# Recognition of a bacterial GIY-YIG domain by a helical minibinder

The target was a bacterial protein containing a GIY-YIG domain, a fold best known from nucleases.

Target sequence: MASKKKLTIQTSKRYAIKITRSAFKADRLVYVAVANAKLKYPHGKSRIVYIGTTKAGARRIASSAAYRAPELLGLYGVKDLSFYIITCSTRQAVKTWQKLESGLILSFKYLYGEPPKCNKKGKNQKWKDELEYFTRNRLEAIIKHYS

The starting binder was an 84-residue design with three helices: GRELIERGKELFEFVAEELASSDDPLDEDDVDMIVNLLELWVLQNIEASPASPEEKAELKAMARELAAEKREEFYRIVREKAAQ

Modelled complex:
């Protein structure tokens, strides 16, 4: 009987805003969107505003809006967004990127008391099998690193 | 005060044009992320403004209404493009 091994997680040192689609399949990547300033959450402050698997076009539009927003709204608030790619190893017949996405969102909720501000869903999200694939400590370390 | 709402509307309109002209297939989850981000920025600028607490509450309610209206508009844009 084969033992169940944890999946490895890879993090990007540089934000992914200029990464072309040709290097990665866009719908299987998890992004952590990090603002230029910390936002208030129930249990602390974090620069993380979004965790998810958005399409490249949406990231381009969000980045254009981030560049435009200071010109229109002034100098207050979030001015820059950086999207960092988070990947993990694969396993046959498992959508590992979905387990990673869910695990990161749930870890953020645990640490900060609510989902990231730009995640519409997740308020009632519960742990299922994500911890069969990833350790709690590793997921929390990633969240703390980008906060 | 109400200038922040007008500038927020201009930002949403800029993004509506970007959505309409985009060749990428976007869906409602993409819209939700974008709208939540724009709403967050407008709300943060209202909070940082020198307005009274009562005026800030009124402006934030207006910003939430604007975002709700634009969310439905953006859904329509991406649904129409998906039907092409």
């Amino acid at each position: 009987m084969a033992s169940k091994k944890k999946l490895t997680i890879q993090t990007s040192k540089r934000y992914a805003i200029k990464i072309t689609r040709s290097a990665f399949k866009a719908d299987r990547l998890v992004y952590v969107a990090v603002a230029n300033a910390k936002l208030k959450y129930p249990h602390g402050k974090s620069r993380i505003v979004y965790i998810g698997t958005t399409k490249a076009g949406a990231r381009r539009i969000a980045s254009s809006a981030a560049y435009r927003a200071p010109e229109l709204l002034g100098l207050y608030g979030v001015k820059d967004l950086s999207f960092y790619i988070i990947t993990c190893s694969t396993r046959q017949a498992v959508k590992t990127w979905q387990k990673l996405e869910s695990g990161l969102i749930l870890s953020f909720k645990y640490l900060y008391g609510e989902p990231p501000k730009c995640n519409k869903k997740g308020k009632n999200q519960k742990w299922k099998d994500e911890l069969e694939y990833f350790t709690r400590n590793r997921l929390e370390a990633i969240i703390k690193h980008y906060s | 005060g109400r200038e922040l709402i007008e500038r927020g509307k201009e930002l949403f309109e800029f993004v509506a044009e970007e959505l309409a002209s985009s060749d990428d297939p976007l869906d409602e989850d993409d819209v939700d992320m974008i709208v939540n981000l724009l709403e967050l920025w407008v709300l943060q600028n209202i909070e940082a403004s020198p307005a009274s607490p009562e005026e800030k509450a009124e402006l934030k309610a207006m910003a939430r209404e604007l975002a709700a209206e634009k969310r439905e508009e953006f859904y329509r844009i991406v649904r129409e493009k998906a039907a092409q």

The site centred on a helical, alanine-rich stretch of the target running from Ala56 to Leu73. Around it lay loops bearing Lys55, Tyr76, Val78 and Cys118, and strands bearing Leu39, Tyr50 and Leu81. The binder met this surface mainly with its first two helices and the acidic loop between them.

All structures and binding changes described here came from computational prediction, not from measurement. Each variant was made from the best design so far and compared with it.

## N45F and R71Q

With N45F and R71Q together, predicted affinity was about the same, and neither edit was kept. Asn45, in the binder's second helix, had touched the target's Leu73 and Tyr76 and hydrogen-bonded to the Tyr76 backbone. Phe45 gave up that bond and rested against Leu73 and Leu75, perhaps trading a polar contact for a comparable nonpolar one. Binder position 71, in the third helix, made no lasting contact in either form.

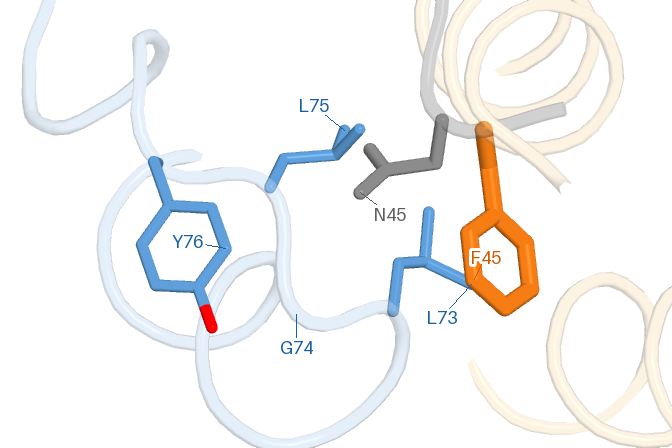
N45F beside target residues Leu73 to Tyr76, with the old side chain in gray, the new one in orange and the target's residues in blue. Dashes in these pictures mark polar contacts in a single prediction; the text goes by what most predictions agree on, which may be fewer bonds.

## N45P

N45P also left predicted affinity essentially unchanged and was set aside. Proline lost asparagine's contacts with the target's Leu73 and Tyr76 and touched Leu75 instead. Since even a residue that often disturbs helices was tolerated, the hydrogen bond from binder position 45 appeared dispensable.

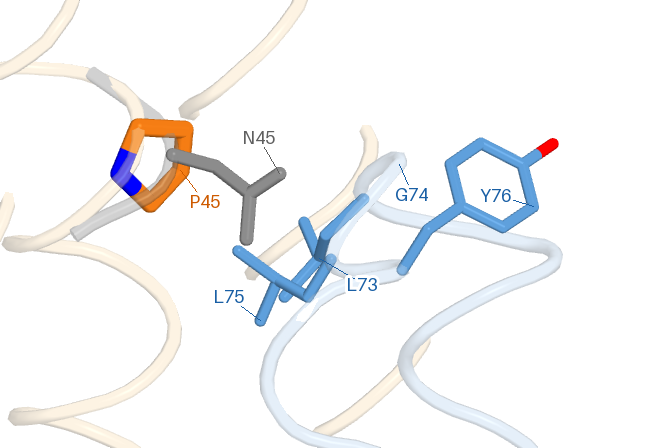
N45P beside the target's Leu73, Gly74, Leu75 and Tyr76.

## L26F and L38H

The pair L26F and L38H was expected to hurt binding severely and was discarded. Leu26, in the binder's loop, had lain against the target's Gly57 and Ala58, while Leu38, in the second helix, only grazed Ala65. The variant could not be placed reliably on the target. A rigid ring may have fitted poorly against such small residues, or histidine may have disturbed the binder's own packing, but the effects could not be separated.

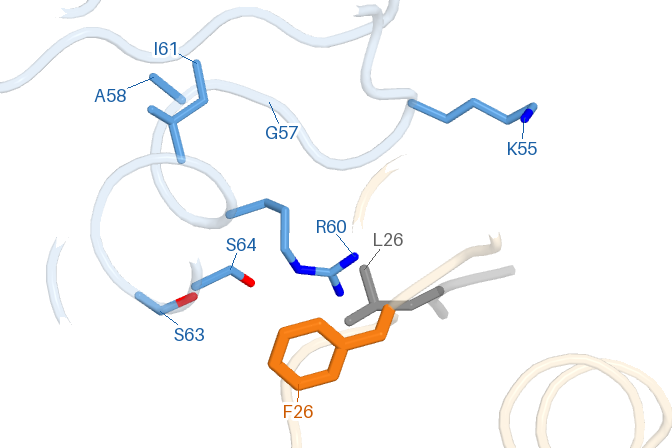
L26F with nearby target residues, including Lys55, Gly57, Ala58 and Ile61.

## E10S

Predicted affinity was higher with E10S, which became the best design so far. Glu10, in the binder's first helix, had pressed against the target's Leu72, whereas serine hardly reached it. Binder Phe14 now met Leu72, binder Leu11 reached Leu73, and binder Asn45 bonded to the Leu73 backbone. Removing a long, charged side chain plausibly let nonpolar neighbours settle onto this leucine patch.

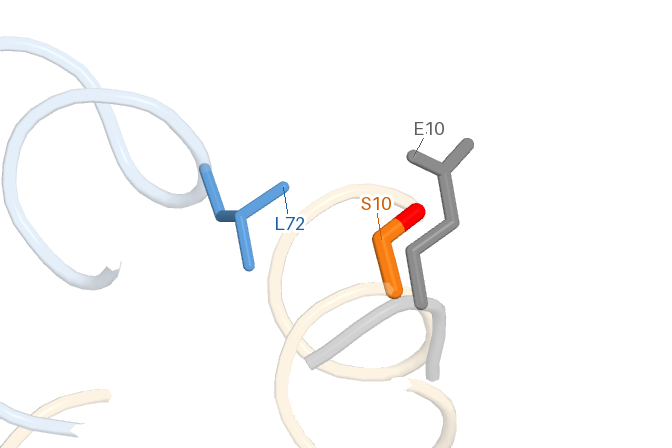
E10S next to the target's Leu72.

## D24E and W41L

D24E and W41L together were expected to help, and both were carried forward. In the binder's loop, Asp24 had touched the target's Gly57 and formed a salt bridge with Arg60. The longer Glu24 instead lay along Lys55 and hydrogen-bonded to the Gly57 backbone, near the start of a target helix, where free amide groups welcome a carboxylate.

In the binder's second helix, Trp41 had covered the target's Ala65, Ala66, Ala69, Val78 and Leu81, while Leu41 touched only Ala69 and Val78. The prediction therefore improved despite a smaller footprint here, although this variant could not show which edit was responsible.

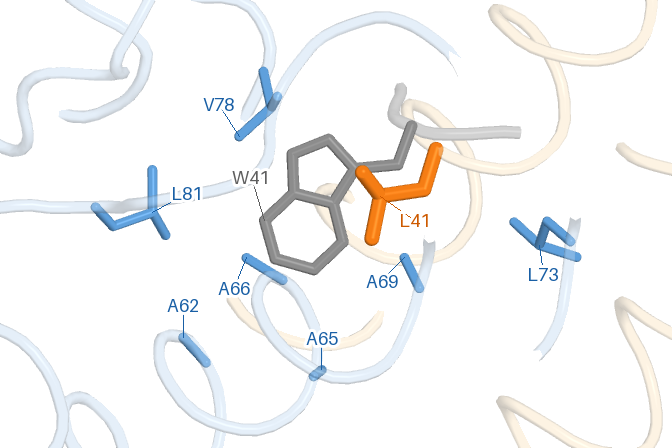
W41L among target residues including Ala65, Ala66, Ala69, Val78 and Leu81.

## L40F

L40F made no appreciable difference to predicted affinity and was not retained. Leu40, in the binder's second helix, had leaned on the target's Lys117, and phenylalanine added Leu39. Elsewhere, contacts were both gained and lost along the target's helical stretch. There seemed to be room for a ring, but no net reward for it.

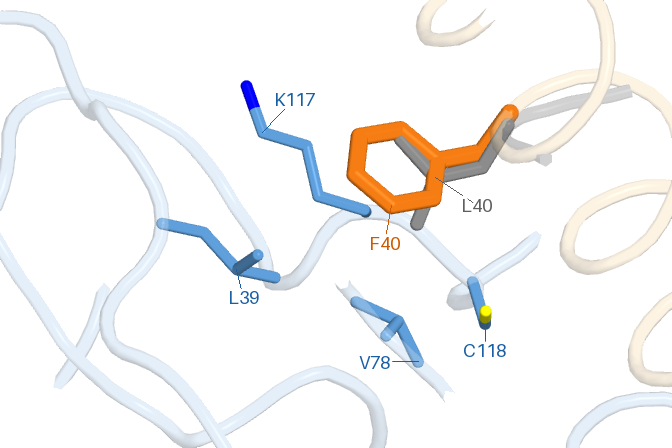
L40F near the target's Leu39, Val78, Lys117 and Cys118.

## D23H and D30E

Predicted affinity was lower with D23H and D30E, so both were dropped. Binder loop position 23 had no persistent target contact before or after. Asp30, early in the second helix, had hydrogen-bonded to the target's Thr54 and the Lys55 backbone, paired with the Lys55 charge and touched Ala58. Glu30 kept all but the Thr54 bond, while binder Leu26 slipped off Lys55 and Gly57, and binder Leu19 left Ile61. The longer acid may have displaced the loop, though His23 could also have reshaped it.

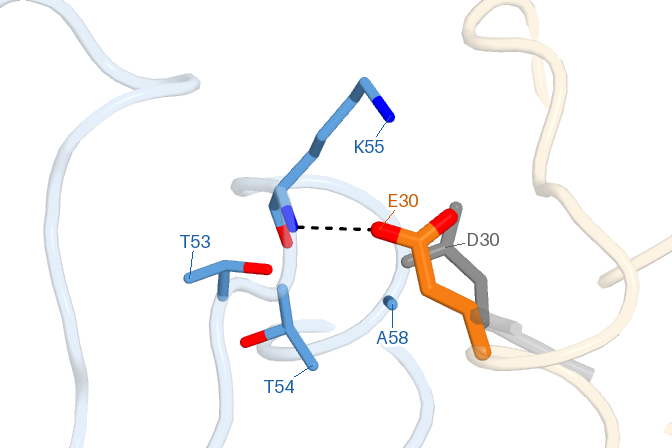
D30E beside the target's Thr53, Thr54, Lys55 and Ala58.

## L41Y

L41Y lowered predicted affinity sharply, and leucine stayed. Tyr41 kept leucine's contacts with the target's Ala69 and Val78 and added Ala66, so lost packing at this position was not the explanation. Nor was size alone convincing, because tryptophan had been accommodated earlier. One possibility was that tyrosine placed its hydroxyl on a nonpolar surface with no hydrogen-bond partner.

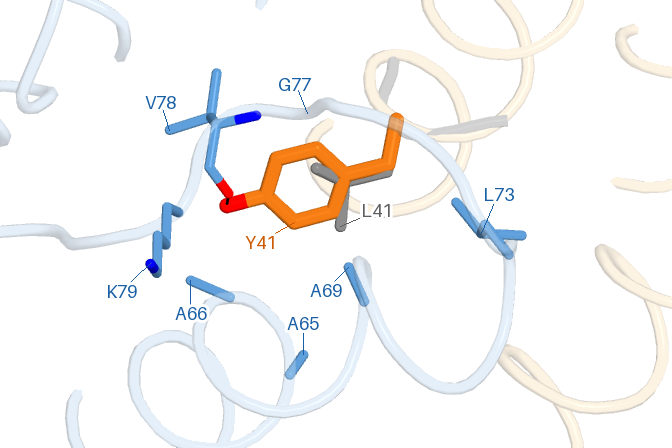
L41Y among target residues including Ala66, Ala69 and Val78.

## L37N

L37N was expected to do great harm to binding and was rejected. Leu37, midway along the binder's second helix, had nestled against the target's Ala62, Leu81 and Cys118. With asparagine, no dependable bound arrangement emerged. A short polar amide would probably fill this hydrophobic pocket poorly and pay a price for shedding water.

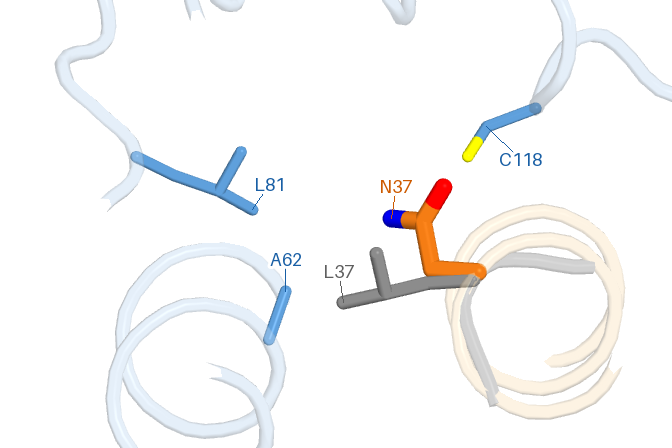
L37N, overlaid on the earlier design's pose, with the target's Ala62, Leu81 and Cys118.

## D29E

Predicted affinity held roughly steady with D29E, which was not adopted. Asp29, in the binder's second helix, had no regular target partner, and glutamate merely brushed Thr54. The edit preserved the charge at what appeared to be a peripheral position.

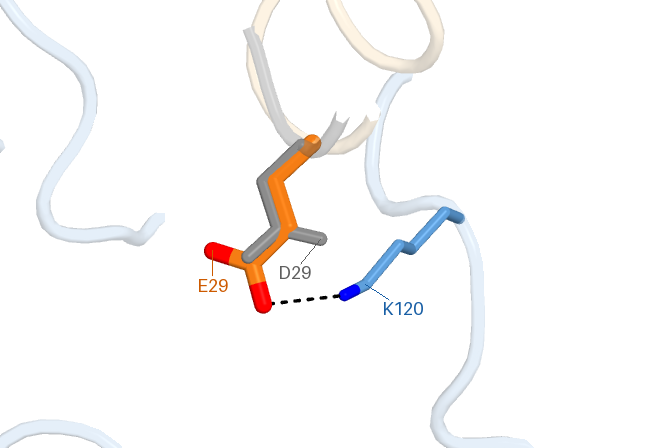
D29E with the target's Lys120.

## E24S and L37Q

Combining E24S with L37Q gave far lower predicted affinity, and neither was kept. Binder Glu24 had engaged the target's Lys55 and Gly57, and binder Leu37 had occupied the pocket at Ala62, Leu81 and Cys118. The variant's position on the target was uncertain. Glutamine again offered an amide to a nonpolar pocket, but serine also removed the loop residue's charge and reach, so either edit could have contributed.

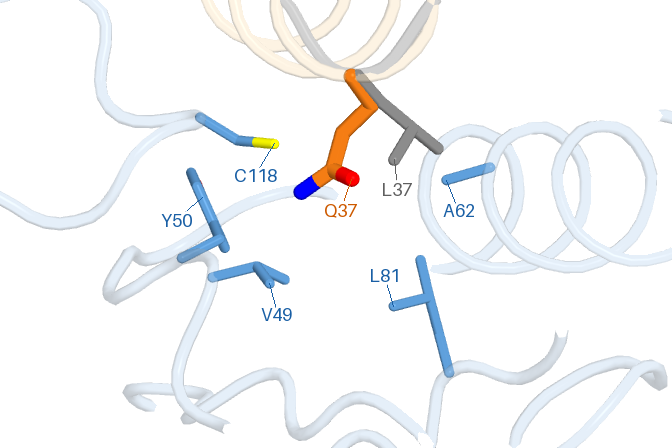
L37Q, superimposed on the earlier design's pose, with target residues including Ala62, Leu81 and Cys118.

## E24D and L40F

E24D with L40F was expected to hurt greatly and was discarded. Binder Asp24 regained its salt bridge with the target's Arg60, but lost glutamate's contact with Lys55 and its bond to the Gly57 backbone. Binder Phe40 spread beyond Lys117 to Leu39, Val49, Val78 and Cys118. Because L40F alone had been neutral in the same design, the loss pointed to E24D, or to its combination with the ring. Glutamate's reach to the target backbone apparently mattered more here than the Arg60 salt bridge.

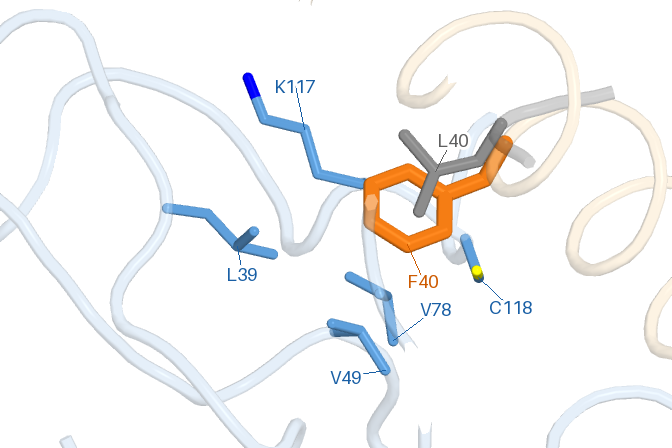
L40F among the target's Leu39, Val49, Val78, Lys117 and Cys118.

## P25F and L37Y

Predicted affinity fell steeply with P25F and L37Y, and the pair was abandoned. Pro25, in the binder's loop, had only skimmed the target's Lys55, while binder Leu37 had sat against Ala62, Leu81 and Cys118. No trustworthy complex was obtained. Tyrosine may have been too large or polar for the pocket, and losing proline may have loosened the loop, but neither edit was tested alone.

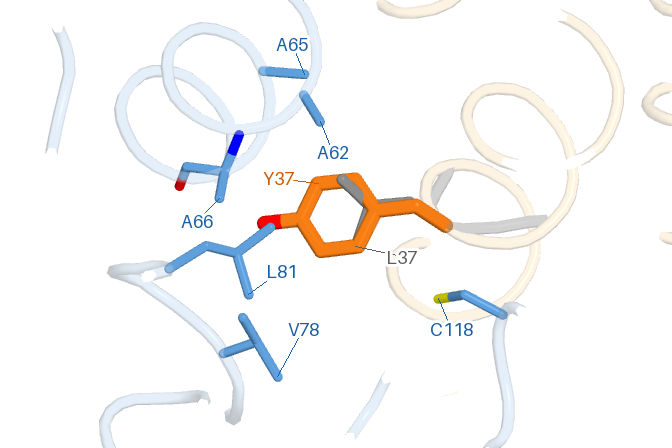
L37Y, laid onto the earlier design's pose, with target residues including Ala62, Val78, Leu81 and Cys118.

## R2Y and K70Y

With R2Y and K70Y, predicted affinity was higher, and this variant became the best design so far. Neither position, in the binder's first and third helices respectively, held a stable target contact before or after. Elsewhere, binder Phe14 gained the target's Ser64 and binder Val15 gained Ile61, while binder Asp30 lost its packing against Lys55. The tyrosines may have acted through the binder's own fold, but the contacts did not explain the gain or assign it to either edit.

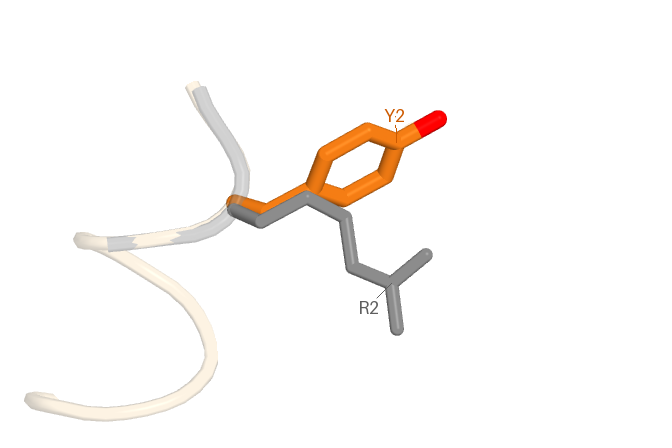
R2Y, with no target residue close enough to be drawn.

## L4E

L4E was expected to hurt and was not kept. Leu4, near the start of the binder's first helix, had rested on the target's Leu73, and glutamate did not maintain that contact. Further along, binder Arg7, Leu11 and Val15 lost their respective contacts with the target's Leu72, Ala65 and Ile61. This suggested that a hydrophobic contact at the tip helped to seat the whole helix.

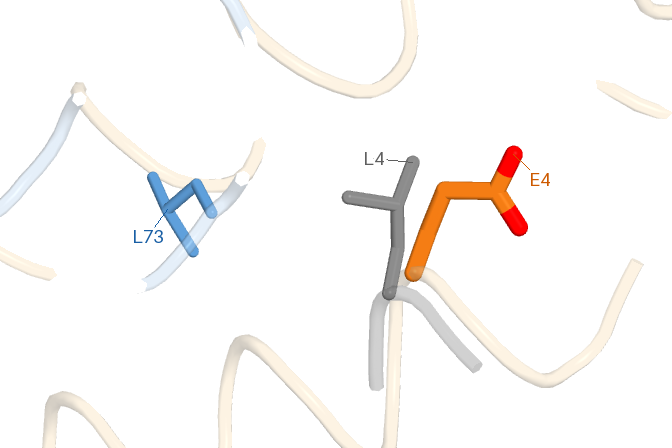
L4E next to the target's Leu73.

## D30Q and L40Q

Predicted affinity was much lower with D30Q and L40Q, and both were rejected. Binder Asp30 had bonded to the target's Lys55 through both backbone and charge, while binder Leu40 had lain against Leu39 and Lys117. The variant had no well-defined placement. One edit removed a complementary charge and the other made a nonpolar contact polar, so their shares of the loss remained unknown.

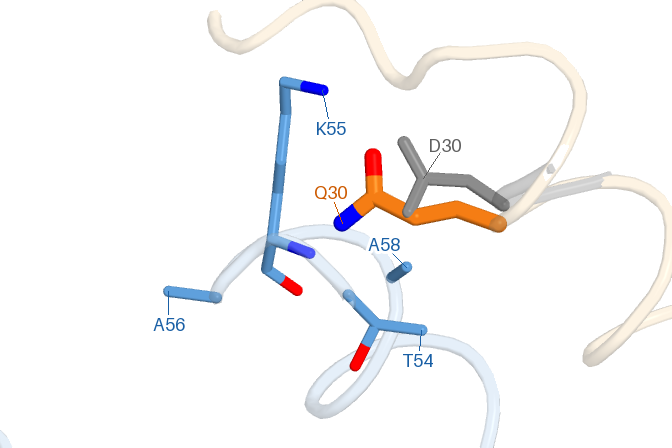
D30Q, overlaid on the earlier design's pose, with the target's Thr54, Lys55, Ala56 and Ala58.

## E18F

E18F reduced predicted affinity, so glutamate stayed. Both side chains, in the binder's first helix, touched the target's Ile61, but with the ring present, binder Phe14 lost the target's Ser64. Phenylalanine may have crowded its neighbour one turn away, or removed a useful negative charge near the target's Arg60. The contacts did not settle the question.

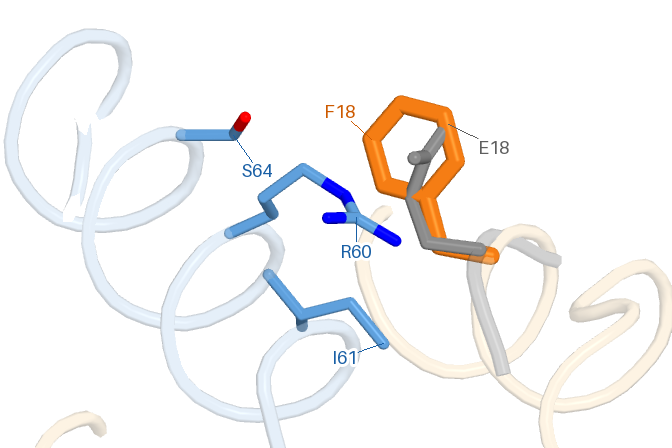
E18F beside the target's Arg60, Ile61 and Ser64.

## The final design

The best design overall carried R2Y, E10S, D24E, W41L and K70Y. Its interface was modelled with confidence, and its predicted affinity was far higher than that of the starting design.

Final sequence: GYELIERGKSLFEFVAEELASSDEPLDEDDVDMIVNLLELLVLQNIEASPASPEEKAELKAMARELAAEYREEFYRIVREKAAQ

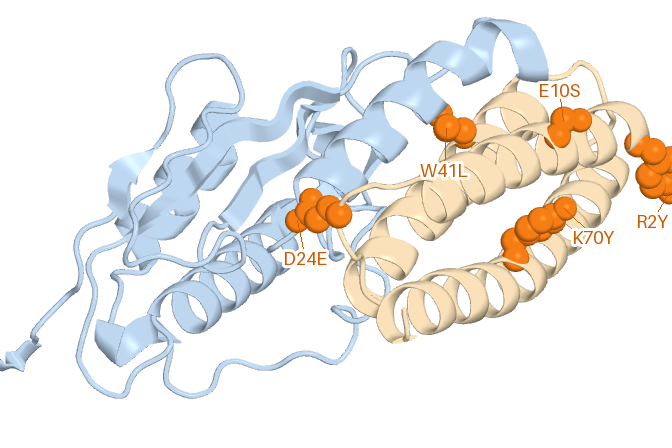
The final complex, with the target in pale blue, the binder in pale orange and the side chains that differ from the start as orange spheres.

## What the target wants from a binder

The predictions favored aliphatic side chains at the centre of the binder's second helix: Leu37 against the target's Ala62, Leu81 and Cys118, and Leu41 against Ala69 and Val78. Every variant that replaced Leu37 fared far worse, although only asparagine was tested alone. Along the first helix, they favored a nonpolar face of Leu4, Leu11, Phe14 and Val15 over the target's Ile61 to Leu73, with a small serine at binder position 10.

At the polar end, the predictions favored acids of particular lengths, with binder Glu24 reaching the target backbone at Ala56 and Gly57, and binder Asp30 holding the target's Lys55. The evidence for both came from paired edits. Binder positions 29, 40 and 45 tolerated the single edits tried, and the tyrosines at 2 and 70 were favored as a pair without touching the target.

The predictions argued against a polar residue at binder position 37, glutamate at 4, tyrosine at 41 and phenylalanine at 18. Broader contact alone did not raise predicted affinity, which seemed to depend more on matching each side chain's length and polarity to its surroundings.